The binder covers a largely helical surface of its target, a YigZ family protein from a Clostridiales bacterium. Two helices and the loops leading into them present small and nonpolar residues, bordered by lysines and arginines. The binder is a nanobody of 118 residues, numbered sequentially along the chain rather than by an antibody scheme.

Target sequence: MEFAKTNEIVEKKSKFLGFLLECEDEETIKKALECLKKEHKKANHICWAGRMKSPFFEKAVDDGEPSGTAGRPILGVMQKKDKQNACIFVVRYFGGIKLGAGGLVRAYAKVAADLLQ

Starting binder: QVQLQESGGGLVQAGGSLRLSCAASAAISDLIYAGWYRQAPGKERAAAAAAFSDGYTGAADSVKGRFTISRDNAKNTVYLQMNSLKPEDTAVYYCAALYVDSVAPLYWGQGTQVTVSS

In silico complex, binder last:
């Protein structure tokens, strides 16, 4: 699977790996998610958001993070930067220190914002 | 930088209502996230309610159905409506906001005390 851009941030020993996928269909998102699950079998969470223009698609996925703390921050960044026909995945490895809901929102938004620079 | 200022806290009897306000120094139409957090004595700060740029709102299970987050873009203010207050809702309440910026932190207010008496 070829991603347009990748990055990494570390927050309170948790590692957040970002993956920008440019895509125009949901099947491509499913294939990318399967590839990330295989490559990152020990990840605690693989969160994501996607936006497509035709057909219209918007989705935010928290994958076991507290509701609204991961996928929606990613989606919000994509919306504010007017990024379409793309999906952002964030793979998290828990570092043993809880970030809290505010810390999570900021971390996921930061990964997404950095990818879309 | 963005400044957030809470108001509307105070002493209220159990079963009562309060509305907290969080005035922002930058346009809240540019927020991707606004949240209300609370910290009771001896406890960690915990999320109470959240609002996102797509209009989705949520509340913690302990306050679901009683607390409602809303926003007024014209007044540049985020609100927390708190109904059916209980003594266990006693805490310092903080407003938090996130603007899309690759280096910007989550902005926090200074907090407002809410005390619920029985």
């Amino acid at each position: 699977m070829e991603f347009a851009k990748t990055n990494e941030i570390v927050e309170k020993k948790s590692k957040f790996l970002g993956f920008l996928l440019e895509c125009e269909d949901e099947e491509t998102i499913k294939k990318a998610l399967e590839c990330l699950k295989k490559e990152h079998k020990k990840a605690n969470h693989i969160c994501w958001a996607g936006r497509m223009k035709s057909p219209f698609f918007e989705k935010a996925v928290d994958d076991g993070e507290p509701s609204g703390t991961a996928g929606r921050p990613i989606l919000g960044v994509m919306q504010k930067k007017d990024k379409q026909n793309a999906c952002i995945f964030v793979v998290r490895y828990f570092g043993g220190i809880k970030l809290g809901a505010g810390g999570l929102v900021r971390a996921y938004a930061k990964v997404a914002a950095d990818l879309l620079q | 930088q963005v400044q957030l200022q809470e108001s509307g806290g105070g002493l209220v009897q159990a079963g009562g209502s309060l509305r907290l306000s969080c005035a922002a120094s930058a346009a809240i139409s540019d927020l991707i996230y606004a949240g209300w957090y609370r910290q009771a004595p001896g406890k960690e700060r915990a999320a109470a309610a959240a609002a996102f740029s797509d209009g989705y709102t949520g509340a913690a299970d302990s306050v679901k159905g009683r607390f409602t987050i809303s926003r007024d873009n014209a007044k540049n203010t985020v609100y927390l409506q708190m109904n059916s207050l209980k003594p266990e809702d006693t805490a310092v309440y903080y407003c938090a906001a996130l603007y899309v910026d690759s280096v910007a932190p989550l902005y926090w207010g200074q907090g407002t005390q809410v005390t619920v008496s029985s």

At the start, the binder's CDR1 and CDR2 loops lie mainly along the target's stretch from R72 to K80, while CDR3 also reaches the helix carrying V105, R106 and K110. All structures here are computed, and every outcome reflects a predicted interface rather than a measured affinity. Mutations are always in the binder, and each mutant is made from, and compared with, the best design so far.

## Mutant 1: Y56W, L98F, V100Y, L106Y

Four side chains become larger aromatics. In CDR2, Y56 rests against the target's R72. In CDR3, L98 meets the target's V105 and R106, V100 its V77, K80 and K81, and L106 its G102.

Once these mutations are introduced, the predicted interaction weakens sharply. No reliable binding arrangement emerges, so there are no new contacts to read. The added bulk may exceed the available room.

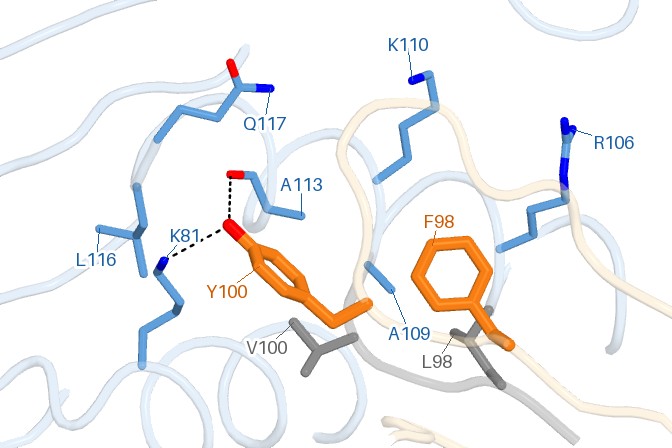
V100Y and L98F near target K81, R106, A109 and K110, with old side chains in gray, new ones in orange and target residues in blue. In every panel, a dashed line is a polar contact in that particular model; the text follows the consensus of the predictions, so the two can differ.

## Mutant 2: S53I

S53, in CDR2, hydrogen-bonds to the target's Q79. Isoleucine replaces its hydroxyl with branched hydrocarbon.

With S53I, the binder's predicted hold is essentially unchanged, and the mutation is not kept. I53 lies against the target's G76, Q79 and K80, and the target's K80 trades a backbone hydrogen bond with binder S29 for a salt bridge with binder D30. Gains and losses appear to cancel.

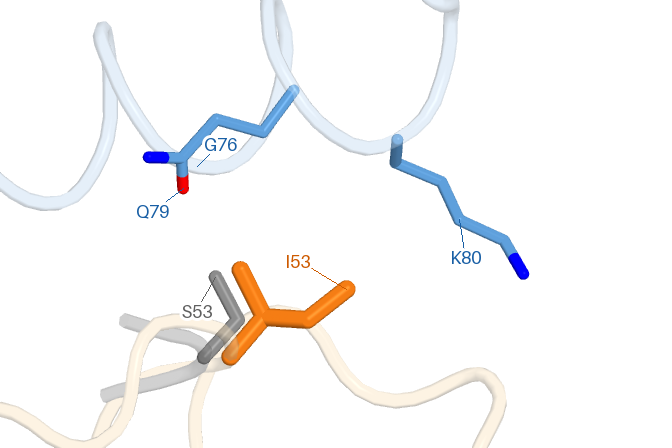
S53I with target G76, Q79 and K80.

## Mutant 3: I32L, Y56L, V100W, L106F

I32, in CDR1, sits against the target's G76, V77 and K80. Y56 touches the target's R72, V100 its V77, K80 and K81, and L106 its G102.

These mutations probably leave the binder holding far less tightly, according to the prediction. L32 retains only target G76 and W100 only K80, while L56 moves to target S67 and F106 adds R106. The binder's F52 also loses the target's R72 and P73. The reshaped side chains seem to unseat the binder from that helix.

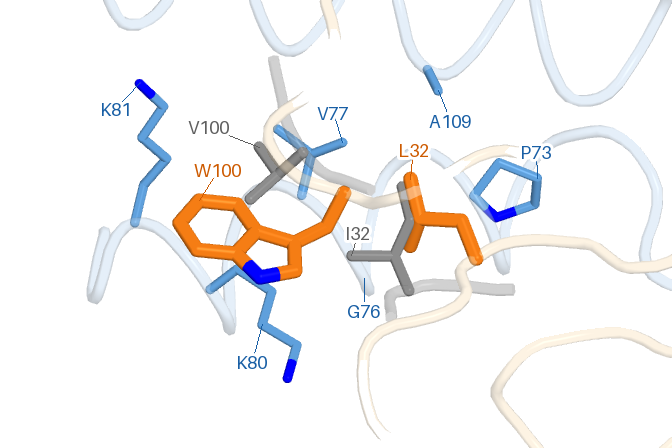
I32L and V100W with target G76, V77, K80 and K81.

## Mutant 4: L31F, F52L, S53L

L31, in CDR1, only grazes the target's K80. The CDR2 ring of F52 covers the target's G68, R72 and P73, and S53 bonds to its Q79.

Once all three are changed, the modelled interaction weakens greatly, and the binder cannot be placed with confidence. Glycine and proline offer a good surface for a flat ring, so losing F52 is a plausible cause, though it is not tested alone.

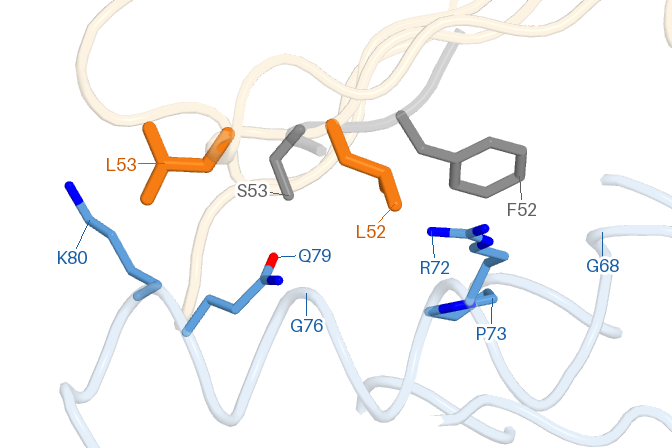
F52L and S53L with target G68, R72, P73 and Q79.

## Mutant 5: A34S, S53I, V100L, S102P

A34, in CDR1, has no lasting target contact. S53 bonds to the target's Q79, and V100 meets its V77, K80 and K81. In CDR3, S102 makes a backbone hydrogen bond to the target's K110 and touches its Q117.

With these mutations, the predicted hold tightens, and this becomes the best design so far. I53 and binder D30 behave as in mutant 2, L100 keeps valine's partners, and neither S34 nor P102 steadily touches the target. Since S53I alone made little difference, the gain presumably involves the others: leucine may fill its site better, or proline may stiffen CDR3.

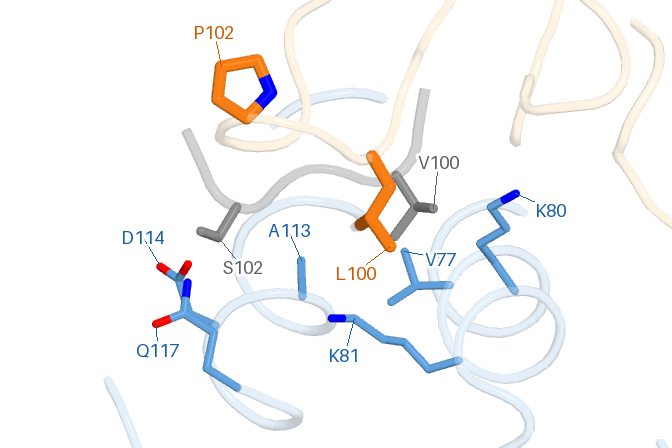
V100L and S102P with target V77, K80, K81 and Q117.

## Mutant 6: D30A, F52R, D54L

D30, in CDR1, forms a salt bridge with the target's K80, and F52 covers its R72 and P73. D54, in CDR2, pairs with the target's R72 and hydrogen-bonds to its Q79, although it lies near the like-charged E58.

By prediction, this set probably leaves the binder much less tightly bound, with no dependable placement. Removing two acids and adding an arginine likely suits this positively charged surface poorly.

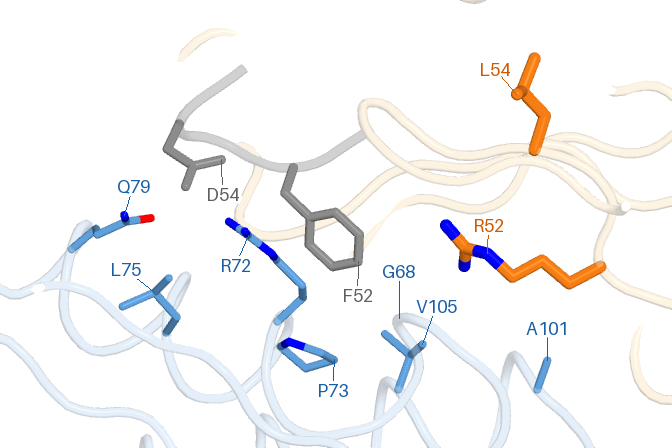
D54L and F52R, overlaid on the earlier design's pose, with target R72, P73 and Q79.

## Mutant 7: Y33I, D54F, Y56F

Y33, in CDR1, leans on the target's V105. D54 engages the target's R72 and Q79, and Y56 also lies along that arginine.

Once these mutations are introduced, the computed interaction weakens severely and the docking becomes uncertain. Phenylalanine can supply neither the salt bridge nor the hydrogen bond of D54, which may explain part of the loss.

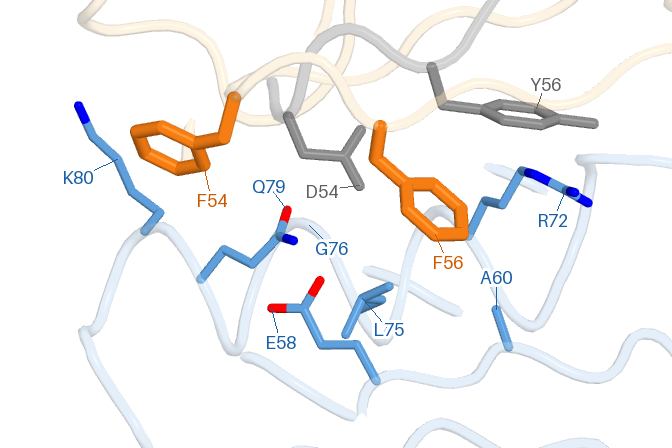
D54F and Y56F with target E58, R72 and Q79.

## Mutant 8: F52W, L98M, V103E, L106S

F52 touches the target's R72 and P73. Along CDR3, L98 meets the target's R106, V103 its K110, and L106 its G102 and R106.

With these four, the predicted hold loosens drastically, and no trustworthy complex forms. Tryptophan may be too large for the site, and serine gives up nonpolar contact, but their effects cannot be separated.

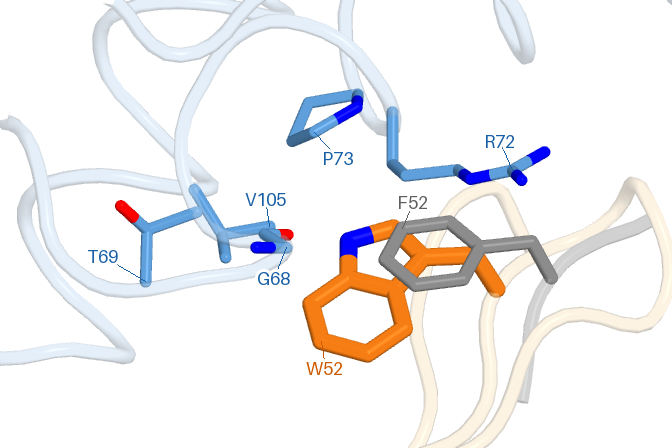
F52W with target G68, T69, R72 and P73.

## Mutant 9: Y56R

Y56 rests against the target's R72. The mutation swaps an aromatic ring for a long, positively charged side chain.

Y56R probably leaves the binder binding more tightly, the model predicts, and it is carried forward. R56 lies against the target's R72 despite their like charges. Binder F52 regains target G68, and the framework residues R45 and W108 reach target A101, while binder Y37 loses its hydrogen bond to the backbone of target G102. Arginines can stack, and the binder may settle differently, but the contacts do not fully explain the gain.

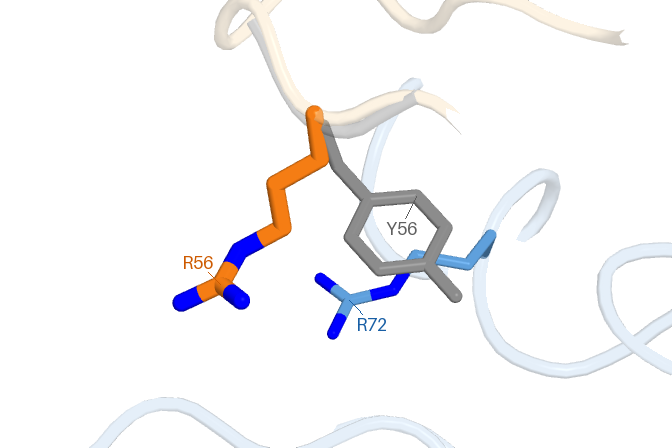
Y56R with target R72.

## Mutant 10: I32R, V103A, A104L, L106F

I32 sits on the target's G76, V77 and K80. In CDR3, V103 brushes the target's K110 and A113, A104 brushes its R106, and L106 meets its G102.

Once these are mutated, the predicted interaction weakens markedly, leaving the binder's position unresolved. One suspect is R32, which would bring a charge onto a nonpolar patch beside a lysine.

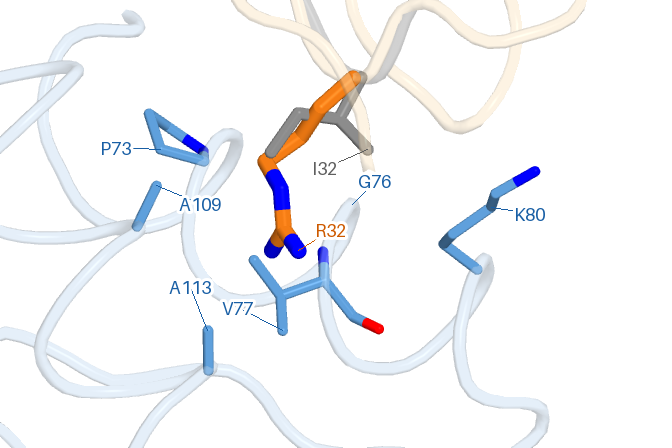
I32R, overlaid on the earlier design's pose, with target G76, V77 and K80.

## Mutant 11: Y33E, R56K, L106Y

Y33 contacts the target's V105, R56 its R72, and L106 its G102.

With these mutations, the modelled hold loosens greatly, and no convincing arrangement is found. Glutamate is a poor partner for valine, and lysine lacks arginine's flat stacking group. Either could contribute, as could the larger Y106.

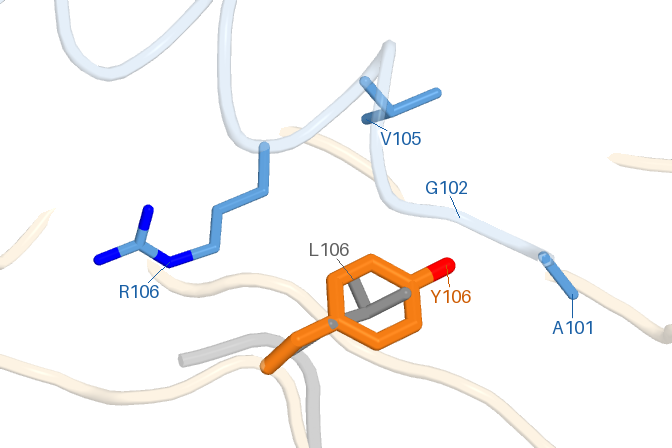
L106Y, overlaid on the earlier design's pose, with target A101, G102, V105 and R106.

## Mutant 12: I32R, Y33F, F52Y

I32 covers the target's G76, V77 and K80, Y33 its V105, and F52 its G68, R72 and P73.

The binder is predicted to bind far less tightly, without a settled position. The aromatic swaps only remove or add a hydroxyl, so suspicion falls again on R32, though it is never tested alone.

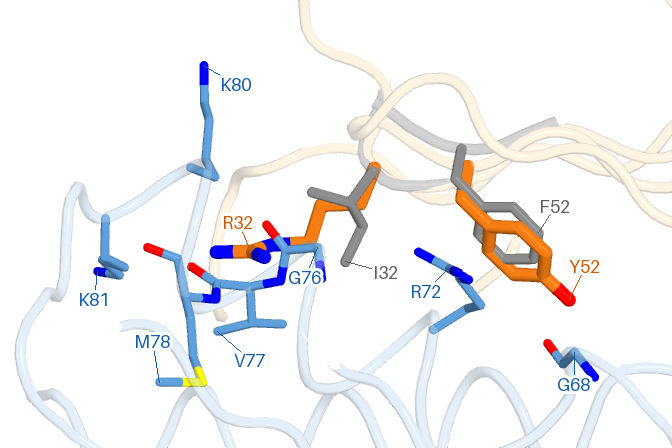
F52Y and I32R, overlaid on the earlier design's pose, with target G68, R72, V77 and K80.

## Mutant 13: I53T, V103W, A104W

I53 lies against the target's G76, Q79 and K80. V103 lightly touches the target's K110 and A113, and A104 its R106.

Once these mutations are introduced, the computed interaction weakens substantially. T53 keeps target G76 and K80 and hydrogen-bonds to Q79. W104 spreads over target V77, A109, K110 and A113, while W103 just skims R106. However, binder D30 loses target K80 and binder D54 loses target Q79. The new bulk may shift the binder at the expense of its polar contacts.

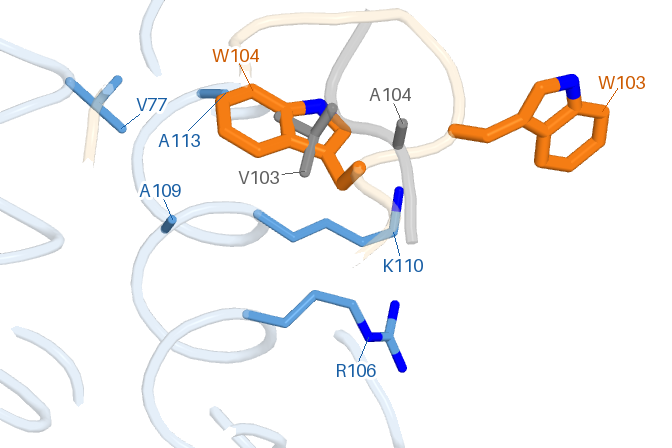
A104W and V103W with target V77, R106, A109, K110 and A113.

## Mutant 14: P102N

P102, in CDR3, makes no lasting contact with the target.

With P102N, the predicted hold is about the same, and proline stays. N102 merely grazes the target's K110. This position seems to contribute little, which argues against proline's stiffness as the source of the gain in mutant 5.

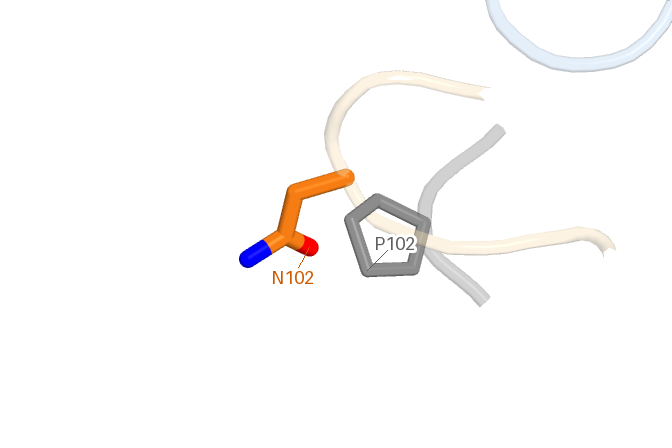
P102N, with no target residue close enough to be drawn.

## Mutant 15: G58D, A104V, P105E

Neither G58 in CDR2 nor P105 in CDR3 steadily touches the target, and A104 only brushes its R106.

These mutations probably leave the binder more tightly bound, by prediction, and all three are kept. D58 hydrogen-bonds to the target's S67, V104 rests against its K110, and E105 forms a salt bridge with its R106. Binder I32 gains target P73, while binder L100 loses target K81. Giving nearly idle positions complementary partners likely helps, although no single mutation can take the credit.

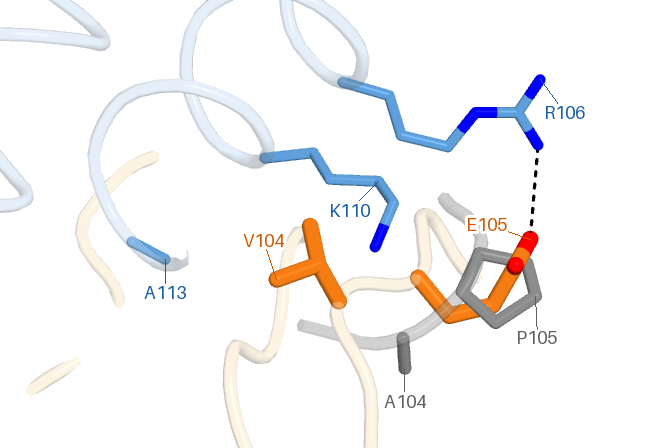
A104V and P105E with target R106, K110 and A113.

## Mutant 16: R56Y, L98Y, D101Y

R56 lies along the target's R72 and L98 along its R106, while D101, in CDR3, is at the fringe of its K80.

Once the three tyrosines are introduced, the predicted interaction weakens steeply, and the model cannot place the binder reliably. Undoing the favorable Y56R probably costs something, and a ring at 98 may crowd the target's helix.

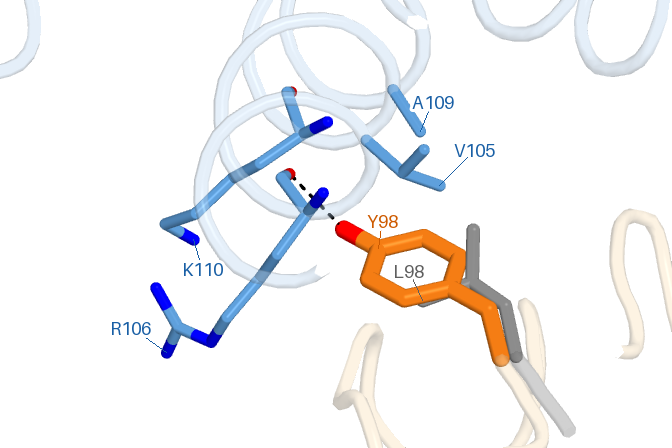
L98Y with target V105, R106, A109 and K110.

## Mutant 17: I32F, Y33F, E105Y

I32 contacts the target's P73, G76, V77 and K80. Y33 meets the target's V105, and E105 pairs with its R106.

With these mutations, the expected hold loosens considerably. F33 keeps target V105, but F32 exchanges target K80 for A109, and Y105 hardly reaches R106. Binder I53 also leaves the target's G76 and Q79. The lost salt bridge and a displaced CDR2 are both plausible causes.

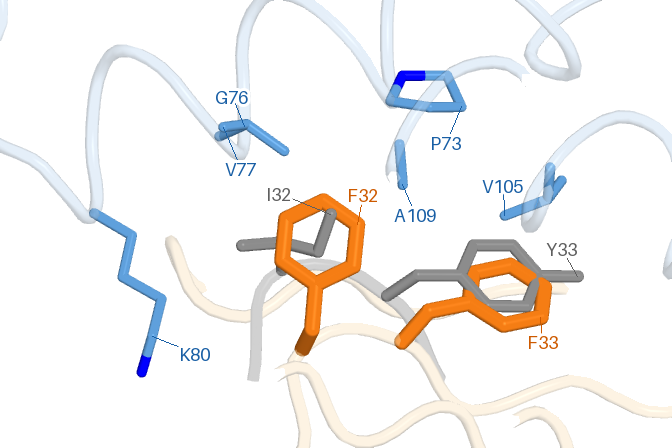
I32F and Y33F with target P73, G76, V77, V105 and A109.

## Mutant 18: I53N

I53 covers the target's G76, Q79 and K80. Asparagine is similar in size but polar.

I53N probably leaves the binder binding far less tightly, according to the model. N53 hydrogen-bonds to target Q79 and still touches K80, but leaves G76, and binder D54 loses its own contact with Q79. Polarity alone is an unlikely explanation, since serine matched isoleucine earlier. The larger amide may fit poorly and compete with D54.

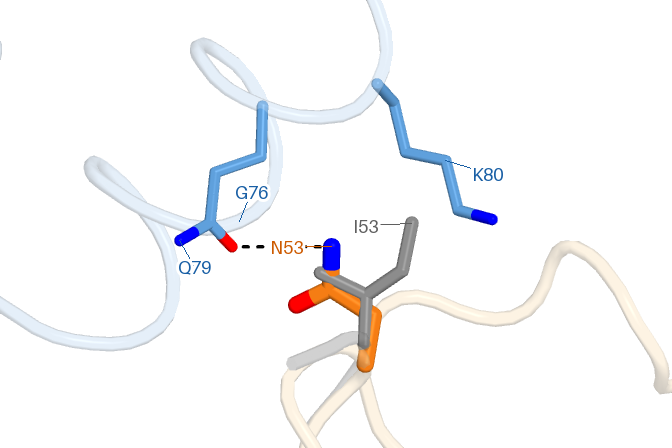
I53N with target G76, Q79 and K80.

## The final design

The best design overall is mutant 15, which carries A34S, S53I, Y56R, G58D, V100L, S102P, A104V and P105E. Its interface is modelled with confidence, and it is predicted to bind far better than the starting binder.

Final sequence: QVQLQESGGGLVQAGGSLRLSCAASAAISDLIYSGWYRQAPGKERAAAAAAFIDGRTDAADSVKGRFTISRDNAKNTVYLQMNSLKPEDTAVYYCAALYLDPVVELYWGQGTQVTVSS

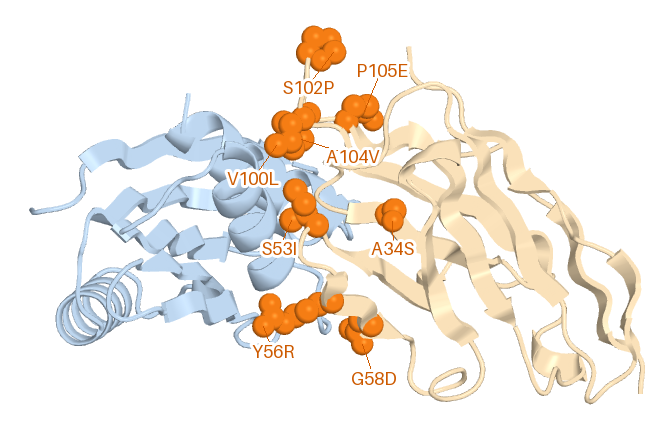
The whole final complex, with the target in pale blue, the binder in pale orange and side chains that differ from the start as orange spheres.

## What this target wants

The predictions favor moderately sized aliphatic side chains against the target's helix from P73 to K80, supplied by binder I32, I53 and L100. They retain binder F52 over target G68 and R72, and binder Y33 on target V105. Along the other helix and its loop, binder L98, V104 and L106 meet target R106, K110 and G102, while the framework's Y37, R45 and W108 gather around target A101.

Around this core, the favored design offers acids: binder D54 for target R72 and Q79, D58 for target S67, and E105 for target R106. Charge is not the whole story, since arginine is preferred to tyrosine at binder position 56, beside the target's R72. Binder position 102 accepts proline or asparagine alike.

The predictions disfavor asparagine at binder position 53. They also disfavor combinations that crowd CDR3 with large aromatics, put arginine at 32, replace F52, or remove the acid at 54 or 105. Those warnings come from mutations made in groups, so they are less certain for any single position.